# Nanobody swaps against ubiquinone biosynthesis O-methyltransferase

A tryptophan on a strand near the C-terminus is the landmark of this site on a bacterial ubiquinone biosynthesis O-methyltransferase. Swaps were tried in a 112-residue nanobody against it, and each mutant was compared with the parent sequence, meaning the best design up to that point. All structures and outcomes are model predictions, and experiments could disagree.

Target sequence: MNFLNYKTIDYPDIIIDETPIAETFDIILAEQVWEHLKYPRRGAVNCLKMLNPGGYLMITTPFLVRRHPHPTDCTRWTDEGLKYFLEDAGFPLENISVGSWGNLGAVISNLTQWVEYDRSHNAVHPLTNDPLFPIAVWALAKKA

Starting nanobody: EVQLVESGGGLVQAGGSLRLSCVASGITDGLLAMAWYRQPPGNERDWVATIFMDATIYADSVKGRFTVSRDNAKNTLYLQMNSLEPEDTATYYCWDILRRIWGQGTLVTVSS

The two are predicted to dock like this:
């Protein structure tokens, strides 16, 4: 199998919970999209339909950062919550890996010093990771 | 501007090992979503491995023999290749998934 067919979902350019794409892909990347979706389960089901068998959905989404509507800010998950959210959407539980990144210092810094709308798509302070204080969570889910 | 430069390729006997490096410049946020691809002579590029955050996934043909890793302090992605077979002969490329940037490639030749 050749994993050359990637699709990146960029909110608001593609609102995956409203307008699924007819094409299928081997890898779908949705970085910092999910907190904006009004109906994230529909989005997850649509992504599952858009994957070829054996394909992967890759997600990052914020947890311990202040609200940043653009224009919506709807849902935050722990990494564990994201795992069961994806299972409920139809990904086999054994095919879901999750995790988090952040630490207490990074969380505090984001609360006191940053602008209301932080559009960061990556870890801002990749120092030590403390899973008790995640700025963001991630998932990798394989379609059966 | 981000640039990716692979190195570590060369000639190796079947059963041998090589470690490839992909050094990234112009990075401000780390190597969070990266992949290795390979192009056998006269063939299309094939996916080899992906590292996404703390997760790694591998093509079936290399699983158990190849390991992808990264060193954020050096902005470097690695591919450790063990138990090499002649079928692993290819030019190996690193790929930054988010930025859609390829490296220049490094040639690996596995002799029987």
């Amino acid at each position: 199998m050749n994993f050359l067919n990637y699709k990146t979902i960029d909110y608001p350019d593609i609102i995956i919970d409203e307008t699924p794409i007819a094409e299928t892909f081997d890898i779908i990347l949705a970085e910092q999209v999910w907190e904006h979706l009004k109906y994230p389960r529909r989005g997850a089901v649509n992504c599952l339909k858009m994957l070829n068998p054996g394909g992967y959905l890759m997600i990052t989404t914020p947890f311990l950062v202040r609200r940043h509507p653009h224009p919506t800010d709807c849902t935050r998950w722990t990494d564990e919550g994201l795992k069961y959210f994806l299972e409920d959407a139809g990904f086999p539980l054994e095919n879901i890996s999750v995790g988090s990144w952040g630490n207490l210092g990074a969380v505090i810094s984001n609360l006191t010093q940053w602008v209301e709308y932080d559009r960061s798509h990556n870890a801002v302070h990749p120092l030590t990771n403390d899973p008790l204080f995640p700025i963001a969570v991630w998932a990798l889910a394989k379609k059966a | 501007e981000v640039q990716l430069v692979e190195s570590g390729g060369g000639l190796v006997q079947a059963g041998g090992s090589l470690r490839l490096s992909c050094v990234a410049s112009g990075i401000t946020d780390g190597l969070l979503a990266m992949a290795w691809y390979r192009q056998p002579p006269g063939n299309e590029r094939d996916w080899v491995a992906t590292i996404f955050m703390d997760a790694t996934i591998y093509a079936d043909s290399v699983k158990g023999r190849f390991t992808v890793s990264r060193d954020n302090a050096k902005n470097t992605l690695y591919l450790q290749m063990n138990s090499l077979e002649p079928e692993d002969t290819a030019t190996y490329y690193c790929w930054d998934i988010l930025r859609r940037i390829w490296g220049q490639g490094t040639l690996v030749t596995v002799s029987s």

Numbering runs sequentially along each chain, with no antibody scheme. At the start, the nanobody's CDR2 lay against that tryptophan, the target's Trp138. CDR3 reached the target's Tyr6, Leu29 and Glu31, and the framework met its N-terminus.

## Met53Trp and Ile97Trp

In CDR2, Met53 had touched the target's Thr60 and Trp138, and in CDR3, Ile97 had touched its Tyr6. With both swaps, predicted binding improved, and this mutant became the parent sequence.

The pose shifted. Trp53 added the target's Trp101, while Trp97 added its Ile27, Leu29 and Met58. The larger rings probably buried more nonpolar surface, though neither swap was tested alone.

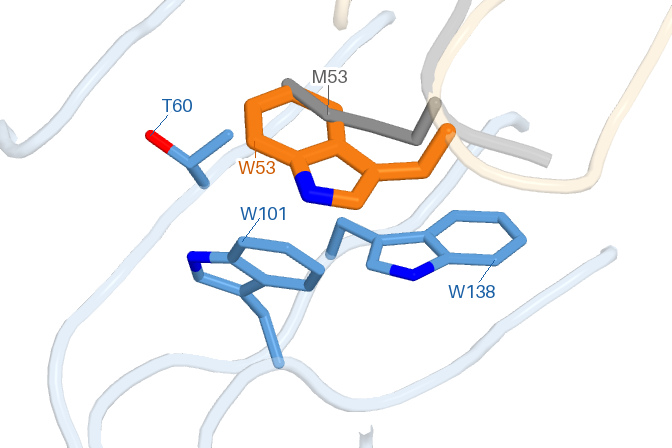
Met53Trp beside the target's Thr60, Trp101 and Trp138, with the old side chain gray, the new one orange and target residues blue. Dashes in these pictures mark polar contacts in a single prediction; the text counts only contacts that most of the models share.

## Leu98Phe and Arg100Tyr

In CDR3, Leu98 had rested against the target's Glu31, while Arg100 touched its Thr8 and formed a salt bridge with its Asp10. The mutant's modelled hold was about the same, so the parent sequence stayed.

Phe98 also reached the target's Leu29, and Tyr100 kept Thr8 without the bridge. Extra packing may have offset the lost charge pair.

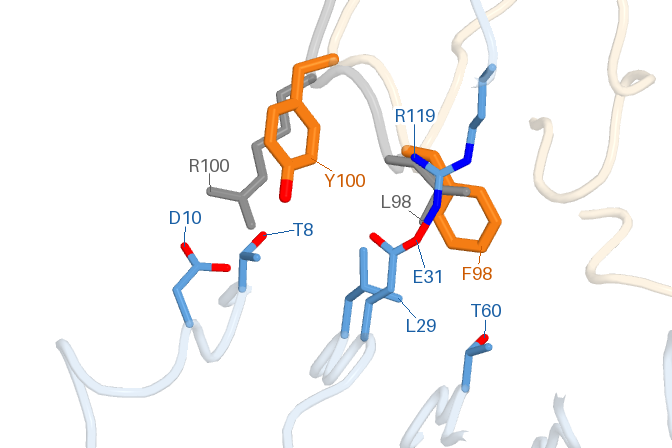
Leu98Phe and Arg100Tyr near the target's Thr8, Asp10, Leu29 and Glu31.

## Trp53Leu and Leu98Arg

Trp53 had covered the target's Thr60, Trp101 and Trp138, and Leu98 its Glu31. Under these swaps the predicted interface became weaker, and both were dropped.

Arg98 made a salt bridge to Glu31, but Leu53 lost Thr60, and other CDR2 residues left the target's Leu140. The new charge pair apparently could not make up for looser packing.

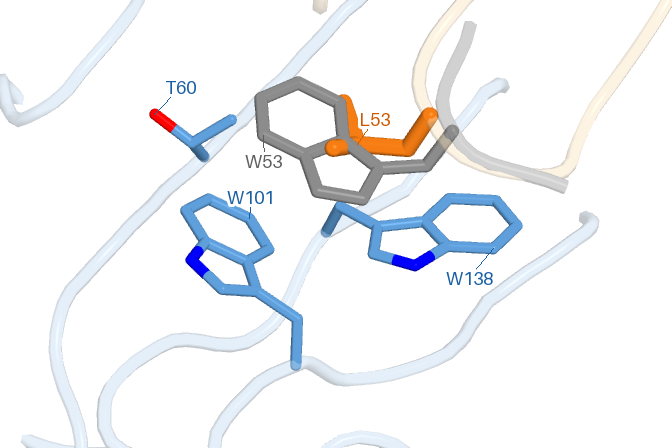
Trp53Leu with the target's Thr60, Trp101 and Trp138.

## Thr28Asn, Leu32Ser, Phe52Ile and Ala55Val

In CDR1, Thr28 and Leu32 had only grazed the target. In CDR2, Phe52 had sat among its Leu29, Met58, Ile59, Trp138 and Leu140, with Ala55 also against Trp138. By the model's reckoning, this mutant bound far more weakly, and it was discarded.

It could not be placed reliably, so there were no contacts to interpret. Losing the well-surrounded Phe52 ring was one plausible cause.

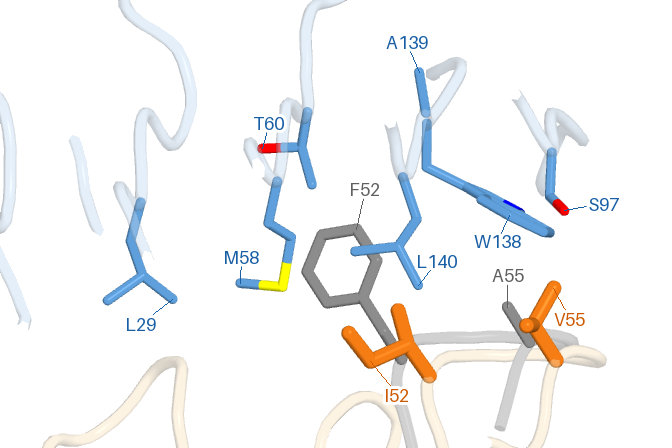
Phe52Ile and Ala55Val near the target's Leu29, Met58, Trp138 and Leu140.

## Phe52Leu and Leu98Met

Phe52 had occupied that same hydrophobic patch, and Leu98 had touched the target's Glu31. Predicted binding got much worse, leaving the parent sequence in place.

In a shifted pose, Met98 still met Glu31, but Leu52 retained only the target's Met58. A greasy side chain alone seemed insufficient where a flat ring had spanned neighboring strands.

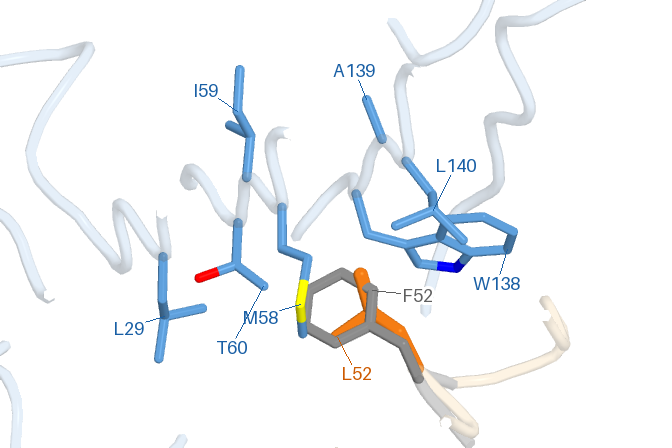
Phe52Leu among the target's Leu29, Met58, Ile59, Trp138 and Leu140.

## Asp29Val, Gly30Tyr, Phe52Val and Asp54Ser

In CDR1, Asp29 had brushed the target's Tyr117, and Gly30 had no lasting partner. Phe52 had filled its patch, and nearby Asp54 had leaned on the target's Trp138. This mutant's computed hold was far weaker, and it was set aside.

The nanobody moved, and Tyr30 gained a backbone hydrogen bond to the target's His125. Val52 kept only Trp138, which Ser54 scarcely reached. A new peripheral contact apparently could not replace the central packing.

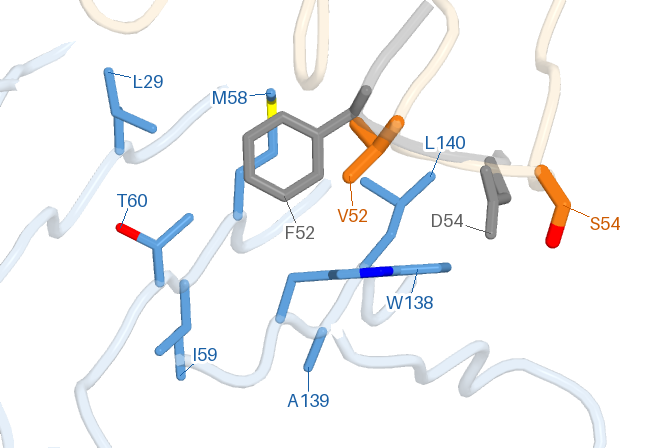
Phe52Val and Asp54Ser near the target's Leu29, Met58, Trp138 and Leu140.

## Trp95Leu and Leu98Arg

In CDR3, Trp95 had lain against the target's Tyr6, and Leu98 against its Glu31. The modelled interface became neither clearly stronger nor weaker, so neither swap was kept.

Leu95 hardly reached Tyr6. Arg98 again paired with Glu31, while the nanobody's Arg100 lost its bridge to the target's Asp10. Gains and losses may have cancelled.

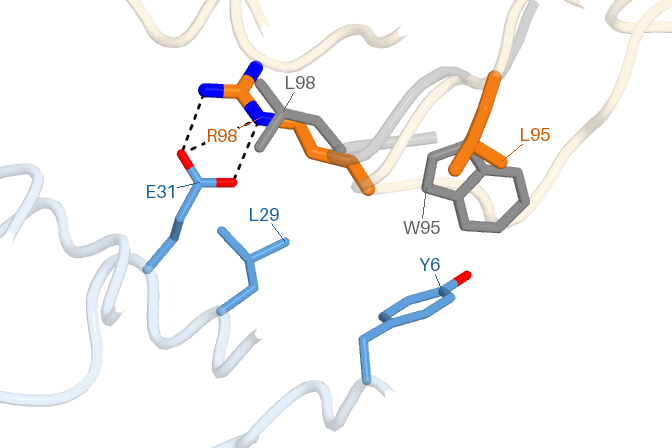
Trp95Leu and Leu98Arg with the target's Tyr6, Leu29 and Glu31.

## Thr50Pro and Arg100Lys

Thr50 in CDR2 had skimmed the target's Met58, and Arg100 had engaged its Thr8 and Asp10. The model rated this mutant a weaker binder than the parent sequence, which was retained.

Lys100 preserved the salt bridge but lost Thr8. Pro50 remained marginal, and the nanobody's Phe52 left the target's Leu140. Proline's rigid backbone may have disturbed the neighboring packing.

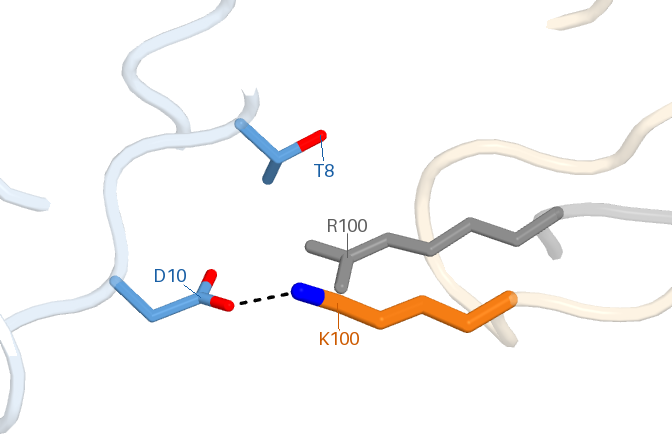
Arg100Lys beside the target's Thr8 and Asp10.

## Asp29Ser and Phe52Tyr

Asp29 had made glancing contact with the target's Tyr117, while Phe52 had met its Leu29, Met58, Ile59, Trp138 and Leu140. Predicted binding got better, and the mutant became the parent sequence.

Tyr52 stayed against Met58, Ile59 and Trp138, and hydrogen bonded to the target's Glu31, Thr60 and the backbone of Ile59 and Thr60. Its hydroxyl probably satisfied polar groups bordering the patch. Ser29 may also have contributed: it touched the target's Asp118, which an aspartate would tend to repel.

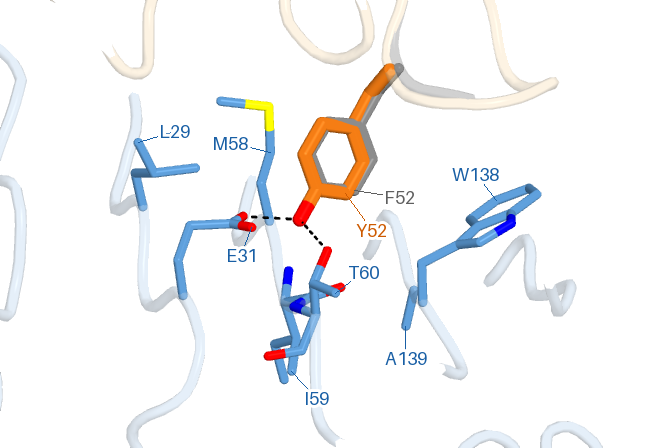
Phe52Tyr among the target's Glu31, Met58, Ile59, Thr60 and Trp138.

## Tyr52Phe and Trp97Ile

Tyr52 had made those hydrogen bonds, and Trp97 had covered the target's Tyr6, Ile27 and Met58. With both reverted, the predicted hold was weaker, so the reversions were dropped.

Phe52 kept some packing but no hydrogen bonds, and Ile97 only grazed the target's Tyr6 and Leu29. Either loss could explain the decline.

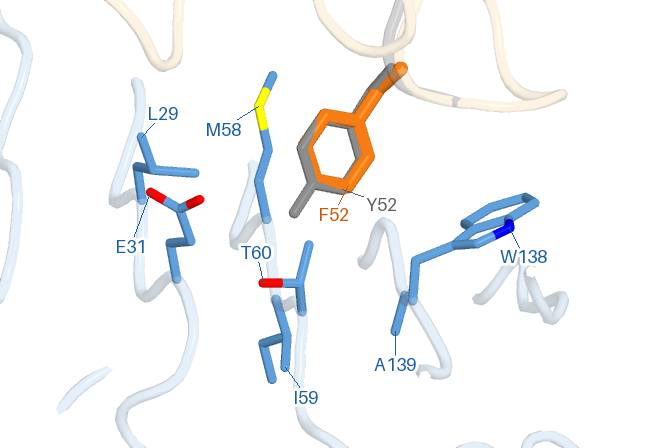
Tyr52Phe with the target's Glu31, Met58, Ile59, Thr60 and Trp138.

## Trp53Met and Ala55Gly

Trp53 had hydrogen bonded to the target's Thr60 and touched its Trp101, Tyr117 and Trp138. Ala55 had nestled against its Trp138 and Leu140. The computed interface became far weaker, and the parent sequence stood.

Met53 kept only Trp138, Gly55 made little contact, and the nanobody's Tyr52 lost Trp138. Removing alanine's methyl may have left a gap and loosened the loop, though that swap was not isolated.

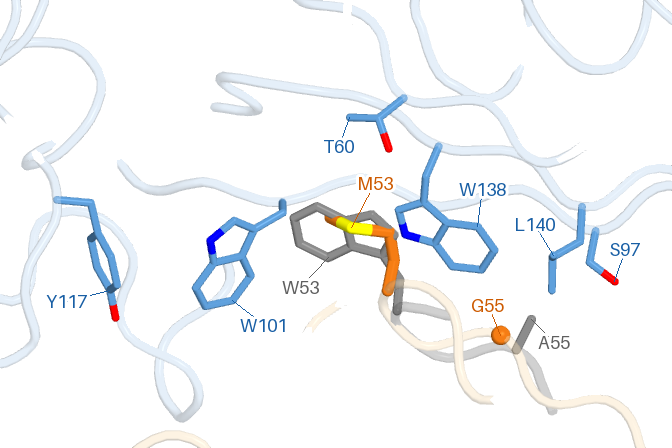
Trp53Met and Ala55Gly near the target's Thr60, Trp101, Trp138 and Leu140.

## Trp97Val and Leu98Phe

Trp97 had spanned the target's Tyr6, Ile27 and Met58, with Leu98 beside its Glu31. By the model's estimate, this mutant was the weaker binder, and it went no further.

The pose changed, leaving Val97 with only the target's Leu29. Phe98 stayed by Glu31, but the nanobody's Tyr52 lost its hydrogen bond there. Valine was probably too short to bridge Tyr6 and Met58.

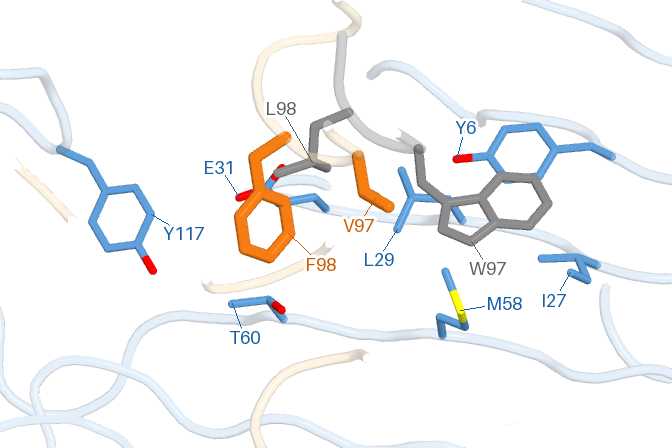
Trp97Val and Leu98Phe near the target's Tyr6, Leu29, Glu31 and Met58.

## Trp53Met, Trp97Leu, Leu98His and Arg99Asp

Trp53 had met the target's Thr60, Trp101, Tyr117 and Trp138, Trp97 its Tyr6, Ile27 and Met58, and Leu98 its Glu31. Arg99 in CDR3 had no consistent contact. Predicted binding improved, and all four swaps entered the parent sequence.

In a new pose, Leu97 touched Tyr6 and Met58 and made a backbone hydrogen bond to Tyr6. His98 hydrogen bonded to Glu31, Met53 held Thr60 and Trp138, and Asp99 stayed free. Better polar pairing may have outweighed the lost bulk. Methionine's success here also pointed toward Ala55Gly as the earlier problem.

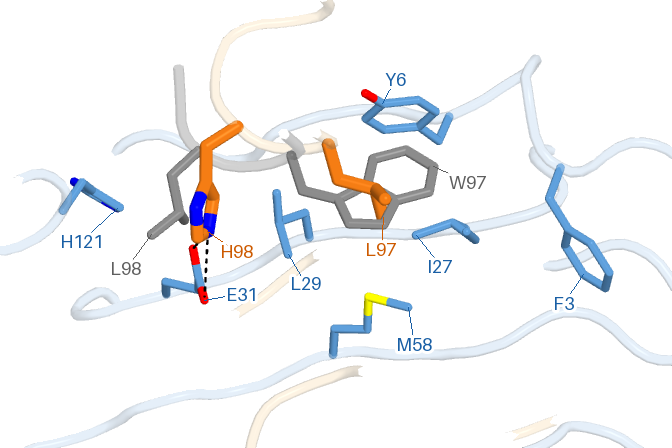
Trp97Leu and Leu98His with the target's Tyr6, Leu29, Glu31 and Met58.

## Ser29Gly, Thr50Ile, Tyr52Val and Leu97Asp

Ser29 and Thr50 had brushed the target's Asn122 and Met58, respectively. Tyr52 had filled its patch and hydrogen bonded to the target's Glu31 and Ile59 backbone, while Leu97 held its Tyr6 and Met58. The mutant's modelled hold was far weaker, and it was discarded.

The pose shifted and Ile50 reached the target's Ile27, but Val52 kept only Met58, and Asp97 sat near Glu31. Lost ring contacts and repulsion between acids probably compounded each other.

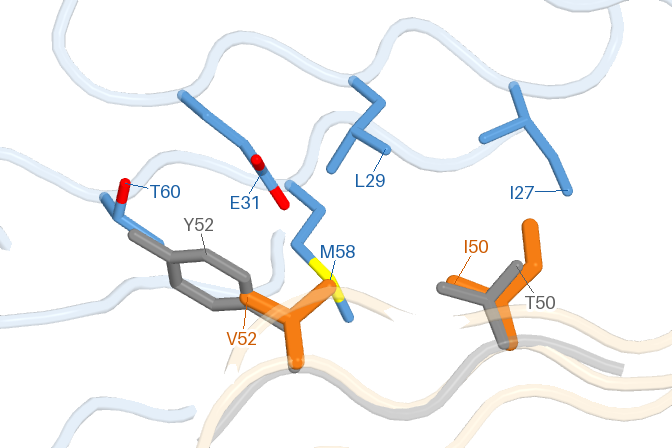
Tyr52Val and Thr50Ile near the target's Ile27, Glu31 and Met58, with the old binder laid onto the new pose.

## Thr50Glu and Arg100Val

Thr50 had been at the fringe of the target's Met58. Arg100 had by now settled against its Tyr6, hydrogen bonding to that residue's backbone. The predicted interface became much weaker, and neither swap was kept.

In an altered pose, Glu50 pressed against Met58, and Val100 touched Tyr6 without the hydrogen bond. Both that loss and a charge beside nonpolar surface may have been costly.

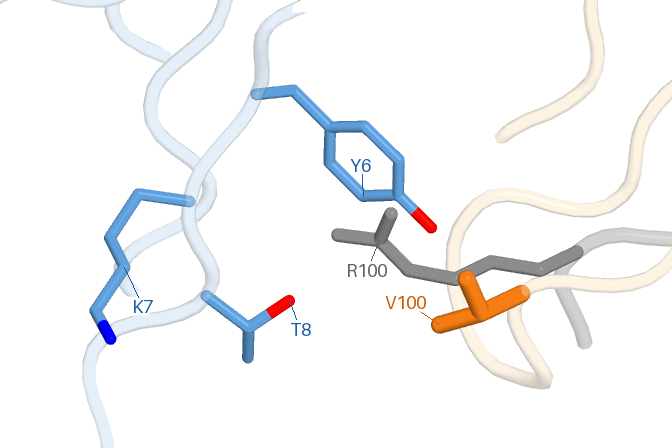
Arg100Val beside the target's Tyr6, Lys7 and Thr8.

## Asp54Tyr and Arg100Gln

Asp54 had touched the target's Trp138, and Arg100 its Tyr6, including the backbone. The model judged this mutant a far weaker binder, so the parent sequence remained.

Tyr54 added the target's Trp101, but the nanobody's Ala55 lost the target's Leu140, and Gln100 lacked the hydrogen bond. The bulky ring may have displaced CDR2, although the contacts did not fully explain so large a drop.

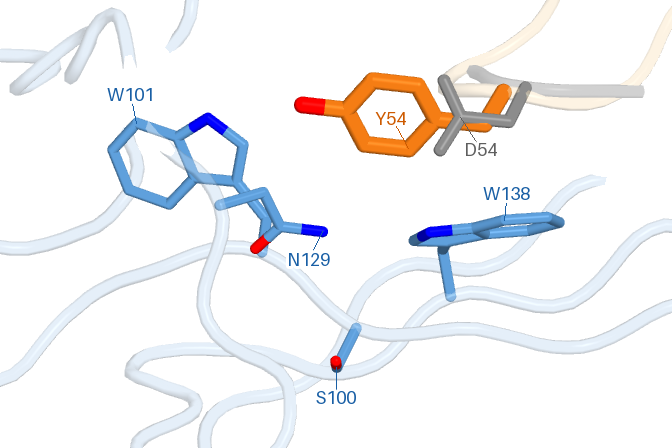
Asp54Tyr with the target's Trp101, Asn129 and Trp138.

## Ser29Tyr and Arg100Thr

Ser29 had just reached the target's Asn122, and Arg100 had been bonded to its Tyr6 backbone. Predicted binding got worse, and the swaps were dropped.

The pose moved, and Tyr29 found no stable partner. Thr100 touched Tyr6 without bonding, while the nanobody's Trp95 lost its hydrogen bond to Tyr6 and its Leu97 lost packing there. Arginine may have helped seat CDR3 in the parent's pose.

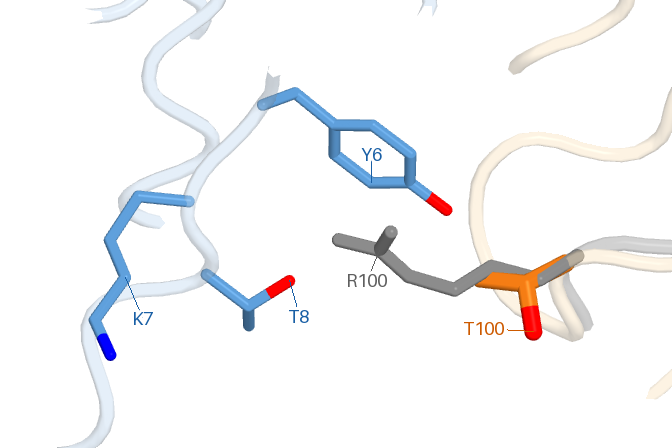
Arg100Thr beside the target's Tyr6, Lys7 and Thr8.

## What the target wants from a binder

The best design came from the Trp53Met, Trp97Leu, Leu98His and Arg99Asp mutant. Its net swaps from the start were Asp29Ser, Phe52Tyr, Ile97Leu, Leu98His and Arg99Asp. It was predicted to bind far better than the starting nanobody, with a confidently modelled interface.

Final nanobody: EVQLVESGGGLVQAGGSLRLSCVASGITSGLLAMAWYRQPPGNERDWVATIYMDATIYADSVKGRFTVSRDNAKNTLYLQMNSLEPEDTATYYCWDLHDRIWGQGTLVTVSS

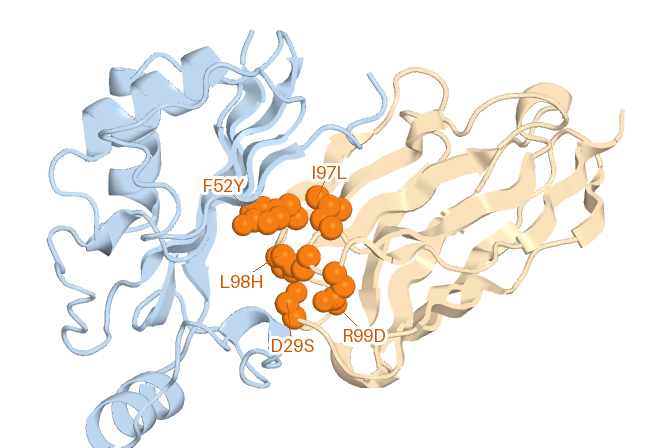
The whole final complex, with the target pale blue, the binder pale orange and side chains that differ from the start as orange spheres.

The predictions favored an aromatic ring at nanobody position 52, preferably tyrosine, covering the target's Leu29, Met58 and Leu140 while hydrogen bonding to its Glu31 and Ile59 backbone. Around the target's Trp138, they favored methionine or tryptophan at binder position 53, with Asp54 and Ala55 retained.

In CDR3, they favored leucine or tryptophan at 97, bridging the target's Tyr6 and Met58, and the best design paired His98 with the target's Glu31. The nanobody's Trp95 and Arg100 also held Tyr6, while framework Tyr37, Trp47 and Trp102 covered the target's N-terminus.

The predictions argued against aliphatic side chains at binder position 52, glycine at 55, valine or aspartate at 97, changes to Thr50, and replacing Arg100 once it bonded to the target's backbone. Every mutant combined swaps, so these single-position preferences remain inferences.